Mutations in a nanobody designed against a plant alanyl-tRNA synthetase domain

The target, an alanyl-tRNA synthetase class IIc N-terminal domain-containing protein from Mesangiospermae: MKGIEKFKKTAQDVQGKIFRGQDAFILWDTYGFPLDLTQLMAEERGLAVDVEGFNIAMNEARERCHLSTA

The starting nanobody (VHH), numbered sequentially rather than by an antibody scheme: DVQLVESGGGLVQPGGSLRLSCAYSGSSSRIYFMDWYRQAPGKERELVAGILVATYSGADSTNYADSVKGRFTISRDSAKNTVYLQMNSLKPEDTAVYYCNALARRGSGEYNYWGQGTQVTVSS

The two are predicted to dock like this:
């Protein structure tokens, strides 16, 4: 349930129509709130999720993992 | 602690198909991605295909090496904790040991896991 509360607070603060990919990443990374649920709830509010930005954030985590574990 | 087990390798004729499976288990951690790598004799291990684990439905973003695009498909069945690599139109140069790789997050730490590998041999 913490993820839903975080989503609502983040969505309330959106400027324009785009739910930022980095914010979607925080929901997944910190709250375990999956991307497709973020997309569904954002669409109900007339927002589009920046999936490209989400994927960039996810791939940055992949890059860090490969470098740290060599 | 995540455990990865590959299966589905074997000997197949050129033009044939195989489906590799990677079952993951034992995780109290969030899985961020699952990748397939391969290593042919005398070659460096190379990324073949990856999937970003981010959806409830399993409709996640995917990526492929240029050498396999259009022939290989990575997918995930979230209900079975399994990632698949469907390999079609196989060529002798696809011969390699295929490894499953996963990144998992536990608390503030990120951990990289590898399976044991499964042999794929494409030969007439």
């Amino acid at each position: 349930m913490k993820g839903i509360e975080k989503f609502k607070k983040t969505a309330q603060d959106v400027q324009g129509k785009i739910f930022r990919g980095q914010d979607a990443f925080i929901l997944w990374d910190t709250y375990g709130f999956p991307l497709d649920l973020t997309q569904l709830m954002a669409e109900e509010r007339g927002l589009a999720v920046d999936v490209e930005g989400f994927n960039i954030a996810m791939n940055e985590a992949r890059e860090r993992c490969h470098l740290s574990t060599a | 602690d995540v455990q990865l087990v590959e299966s589905g390798g074997g000997l197949v004729q050129p033009g044939g198909s195989l489906r590799l499976s990677c079952a993951y288990s034992g995780s109290s951690s969030r899985i961020y991605f699952m990748d397939w790598y391969r290593q042919a004799p005398g070659k460096e291990r190379e990324l073949v295909a990856g999937i970003l684990v981010a959806t409830y439905s399993g409709a996640d973003s995917t990526n492929y090496a240029d050498s396999v695009k259009g022939r290989f498909t990575i997918s995930r069945d979230s209900a079975k904790n399994t990632v698949y690599l469907q390999m079609n139109s196989l060529k002798p140069e696809d011969t390699a040991v295929y490894y499953c790789n996963a990144l998992a997050r536990r608390g503030s730490g990120e951990y990289n896991y590898w399976g044991q590998g499964t042999q794929v041999t494409v030969s007439s």

The site is a largely helical surface formed by two stretches of the target, one around Trp28 and Asp36, the other around Met58 and Arg62. All three CDRs of the binder touch it. Every structure here, and every verdict on whether binding rises, falls or holds, is computed rather than measured. Each round mutates the template, meaning the best binder so far.

In round 1, the Y32P+L103I variant is predicted to lose much of its affinity. In the template, CDR1 Tyr32 hydrogen-bonds to target Asp29, and CDR3 Leu103 lies against target Ala61 and Cys65. The variant yields no reliable complex. Proline cannot make that bond and constrains the backbone, while isoleucine branches nearer the main chain, so either could be responsible. The starting design remains the template.

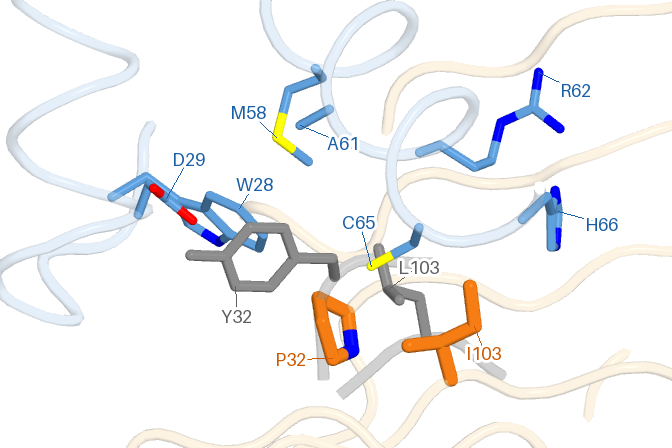
Y32P and L103I near target Asp29, Ala61 and Cys65, with old side chains gray, new ones orange and target residues blue. In every panel, a dashed line is a polar contact in that particular model; the text goes by what most predictions agree on, which may be fewer bonds.

In round 2, predicted binding by the L52I+E110Y variant surpasses that of the template. CDR2 Ile52 rests on target Asn55 and Met58, as leucine did. In CDR3, Tyr110 exchanges the glutamate's salt bridge with target Arg64 for a hydrogen bond to Asp29 and packing on Cys65. Binder Tyr32 and Phe33 also reach target Met58, though binder Asn112 leaves Cys65. A ring with a polar tip may suit this mixed surface better than a charge. Both mutations enter the template.

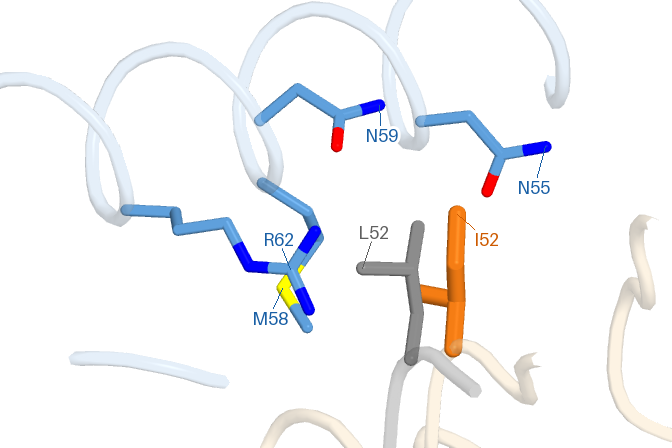
L52I beside target Asn55, Met58, Asn59 and Arg62.

Round 3 tests Y32L+Y56F, a computed improvement on the template. Leu32 gives up the hydrogen bond to target Asp29 and sits against Trp28 and Met58, plausible partners for a nonpolar side chain. CDR2 Phe56 retains the tyrosine's packing on target Pro34 and backbone bond to Asp36, neither of which needs a hydroxyl. Both mutations are carried forward.

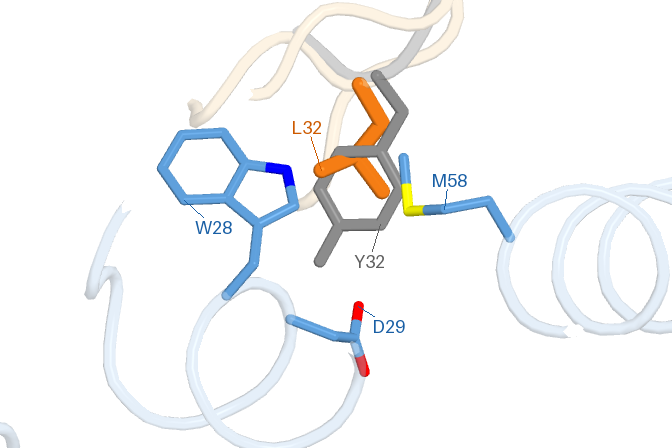
Y32L beside target Trp28, Asp29 and Met58.

Introduced into the template in round 4, G50Y+I52L+L103G+Y111G produces a predicted gain in binding. Where glycine had no lasting contact, CDR2 Tyr50 hydrogen-bonds to target Asn59 and leans on Arg62. The restored Leu52 covers target Asn55, Met58 and Asn59. Gly103 forfeits packing on target Arg62 and Cys65, and Gly111 only grazes the target. Meanwhile, binder Phe33 reaches target Cys65 and His66, and binder Asp35 gains a hydrogen bond to His66, although binder Ser61 loses its bond to target Asn55. Trimming CDR3 may let this helix settle closer, but the four effects cannot be separated. The variant becomes the template.

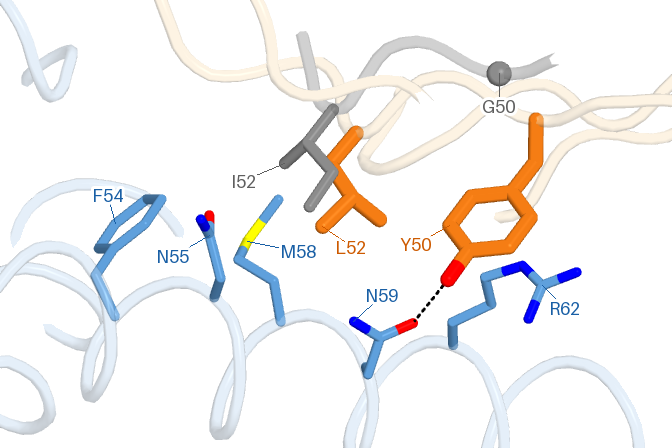
G50Y and I52L near target Asn55, Met58, Asn59 and Arg62.

In round 5, the F33Y+N112G variant's modelled affinity sinks far below the template's. Binder Phe33 had packed against target Arg62, Cys65 and His66, and binder Asn112 against Cys65 and Thr69. No dependable pose emerges. An added hydroxyl may crowd the ring's surroundings, or glycine may loosen CDR3. The template stands.

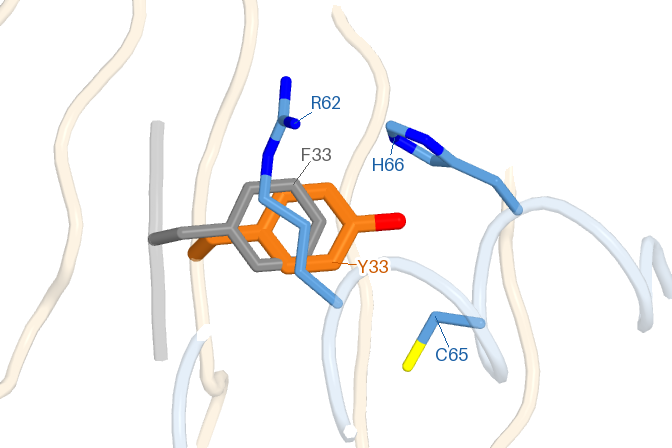
F33Y beside target Arg62, Cys65 and His66.

Introduced in round 6, I31Q+D35L is predicted to be a severe setback for binding. Binder Ile31 only brushed target Trp28, whereas Asp35 formed a salt bridge with target Arg62 and a hydrogen bond to His66. Leucine can make neither, a likely reason that the variant finds no convincing placement. Both mutations are dropped.

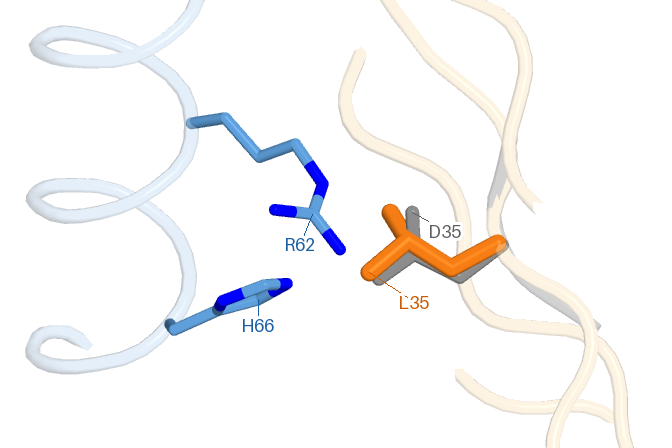
D35L laid onto the template's pose, near target Arg62 and His66.

In round 7, the D35N+F56V variant is expected to lose affinity sharply. The binder docks differently: Asn35 leaves target Arg62 and His66 and just skims Lys17, while Val56 trades the backbone bond to target Asp36 for one to Glu43 and packs on Asp36 and Gln39. Asparagine preserves aspartate's size, which suggests that the charge matters, though losing the ring at 56 may contribute. The template is unchanged.

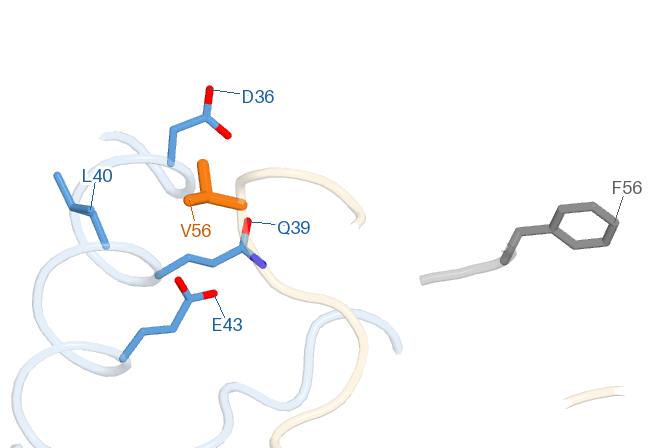
F56V with the old binder laid onto the new pose, near target Asp36, Gln39 and Glu43.

In round 8, computed binding by the Y110F+N112G variant trails the template's by a wide margin, with no trustworthy complex. In the template, binder Tyr110 hydrogen-bonds to target Asp29 and Arg64 and packs against both, as well as Ala61 and Cys65. Phenylalanine lacks its hydroxyl, but N112G also featured in round 5 and could explain both losses. Neither mutation is kept.

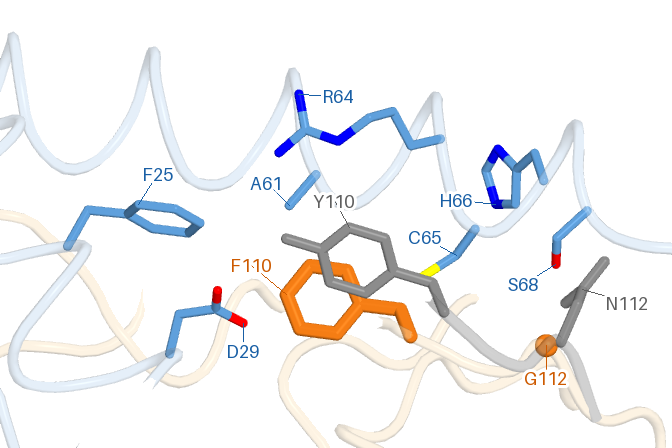
Y110F and N112G laid onto the template's pose, near target Asp29, Arg64, Cys65 and Ser68.

Round 9 tests R30Y+D35L+F56E+G111S, a large predicted regression from the template. Binder Arg30 had hydrogen-bonded to the backbone of target Trp28 and Asp29. In the variant's altered pose, Tyr30, Glu56 and Ser111 make no persistent contact, and Leu35 lies on target Pro34 and Leu37, away from Arg62. Removing polar anchors from both stretches of the site plausibly explains the move. The variant is set aside.

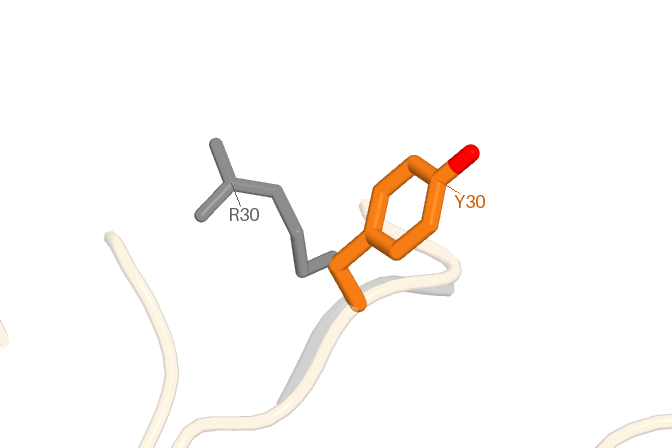
R30Y with the old binder laid onto the new pose, and no target residue close enough to draw.

Introduced into the template in round 10, L52V+Y110S produces a heavy loss in modelled binding. The binder relocates, taking Val52 from the target's Met58 patch to Lys17 and Gly46 through Ala48, and leaving Ser110 scarcely touching target Ile18. Both side chains are smaller and presumably cannot span their former contacts. The template is retained.

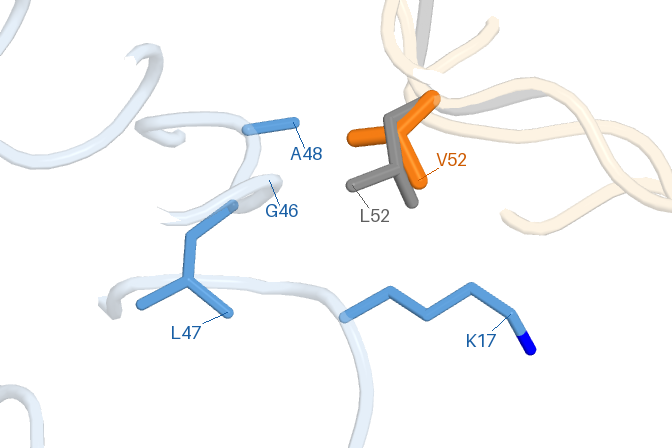
L52V with the old binder laid onto the new pose, near target Lys17, Gly46, Leu47 and Ala48.

In round 11, the L52N+A54L variant's affinity is predicted to fall well below the template's. Asn52 keeps target Met58 and hydrogen-bonds to Arg62, but loses Asn55 and Asn59. Leu54 preserves alanine's backbone bond to target Leu35 and packing on Phe54, and adds Met58. However, binder Tyr50 loses its bond to target Asn59, and binder Tyr110 its bond to Arg64. Extra bulk or polarity near Met58 may disturb the wider fit. Neither mutation is adopted.

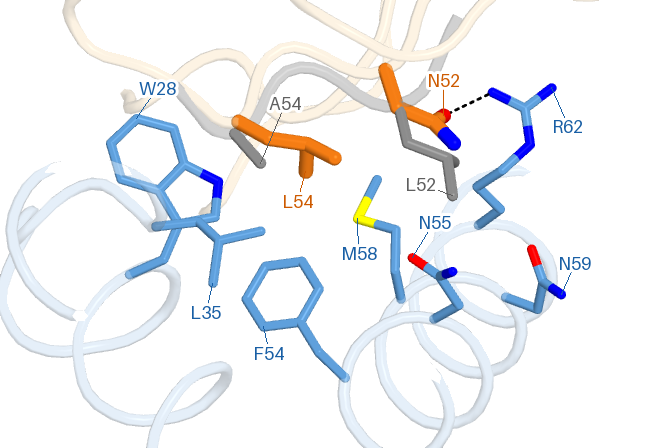
L52N and A54L near target Leu35, Phe54, Met58 and Arg62.

Introduced in round 12, L52F+G111I is a computed setback for binding. Phe52 touches the same target residues as leucine, and Ile111, like glycine, hardly meets the target. The bond from binder Tyr50 to target Asn59 disappears, perhaps displaced by the larger ring, but binder Ser61 and Asn112 gain bonds to target Asn55 and His66, respectively. The contacts do not clearly explain the loss, and the template stays.

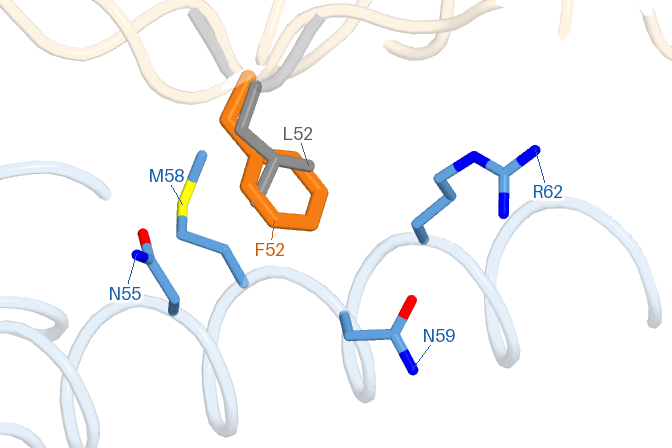
L52F beside target Asn55, Met58, Asn59 and Arg62.

In round 13, the I31L+D35Q variant loses a great deal of predicted affinity. Leu31 remains at the fringe of target Trp28, but Gln35 holds neither Arg62 nor His66, and binder Tyr50 again lets go of target Asn59. A neutral amide appears to be a poor substitute for the carboxylate. The mutations are discarded.

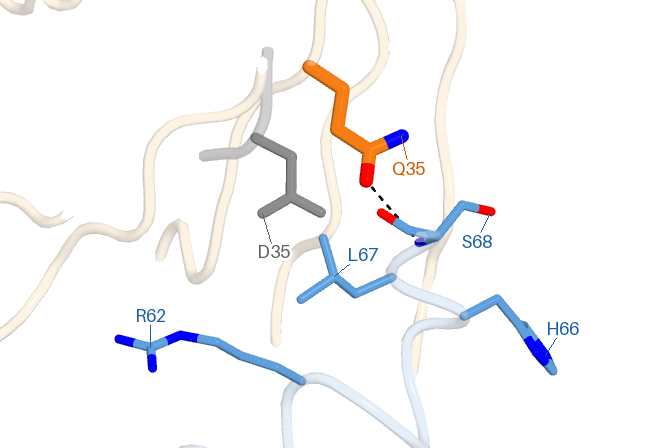
D35Q near target Arg62 and His66.

In round 14, binding by the S57L+G103R variant is expected to lag far behind the template's, and its placement is uncertain. Binder Ser57 had bonded to target Asp36 through both backbone and side chain, and leucine has no hydroxyl to offer. Arg103 also adds bulk and positive charge where glycine skirted target Cys65, near the positively charged Arg62. Either could be costly, and neither is kept.

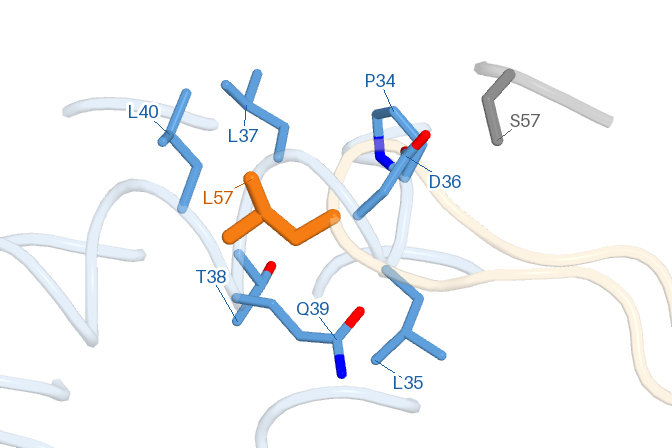
S57L laid onto the template's pose, near target Pro34, Asp36 and Leu37.

Round 15 tests T55K+R105L, a steep modelled regression from the template, with no credible pose. Binder Thr55 had nestled against target Asp36, where a long lysine may not fit, and Leu105 cannot reproduce arginine's salt bridge with target Asp29. The template carries on unchanged.

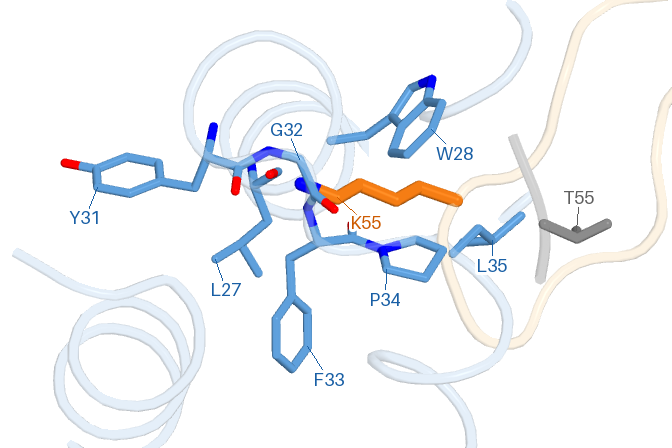
T55K laid onto the template's pose, near target Trp28, Pro34 and Leu35.

Introduced into the template in round 16, Y50G+Y110L produces a large predicted loss in binding. The pose changes, Gly50 has none of the tyrosine's contacts with target Asn59 and Arg62, and Leu110 moves to target Asp50. Earlier templates held the site with Gly50, which points toward position 110, although the surrounding sequence differed. The variant is not adopted.

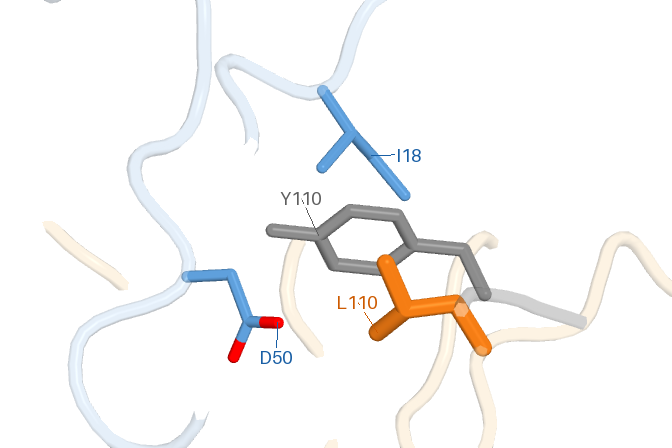
Y110L with the old binder laid onto the new pose, near target Ile18 and Asp50.

The best design overall comes from round 4. It differs from the start by Y32L+G50Y+Y56F+L103G+E110Y+Y111G, has a confidently modelled interface and is predicted to bind far better.

Its sequence: DVQLVESGGGLVQPGGSLRLSCAYSGSSSRILFMDWYRQAPGKERELVAYILVATFSGADSTNYADSVKGRFTISRDSAKNTVYLQMNSLKPEDTAVYYCNAGARRGSGYGNYWGQGTQVTVSS

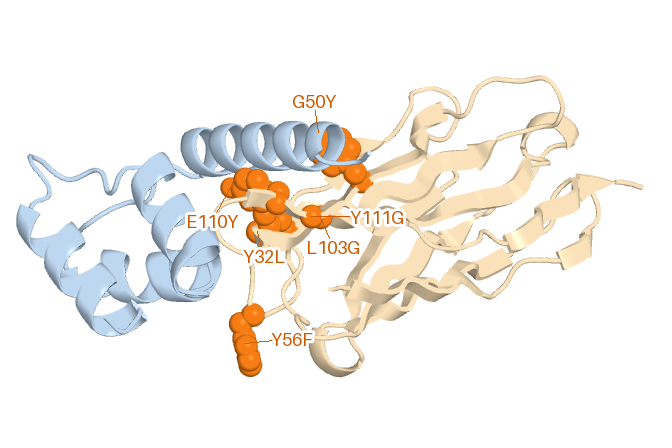
The final complex, target pale blue and binder pale orange, with side chains that differ from the start as orange spheres.

The predictions favor a binder that grips both stretches of the site. Along the target's Asn55 to His66 helix, they favor a negatively charged Asp35 facing Arg62 and His66, aromatic Phe33 and Tyr50 beside Arg62, and a medium aliphatic residue at 52 over Met58. Binder Tyr110 links the two stretches by bonding to target Asp29 and Arg64, with binder Asn112 against Cys65. On the other stretch, the favored design has Arg30 bonding to the target backbone at Trp28 and Asp29, Arg105 pairing with Asp29, and compact Ala54, Thr55 and Ser57 in a CDR2 whose backbone bonds to target Trp28, Leu35 and Asp36. Glycine is accommodated at binder positions 103 and 111. The predictions argue against neutralizing 35, replacing Tyr110, placing proline at 32 or glycine at 112, and adding bulk at 54, 55 or 57. Since no mutation was tested alone, these preferences remain inferences, best supported at positions 35 and 110.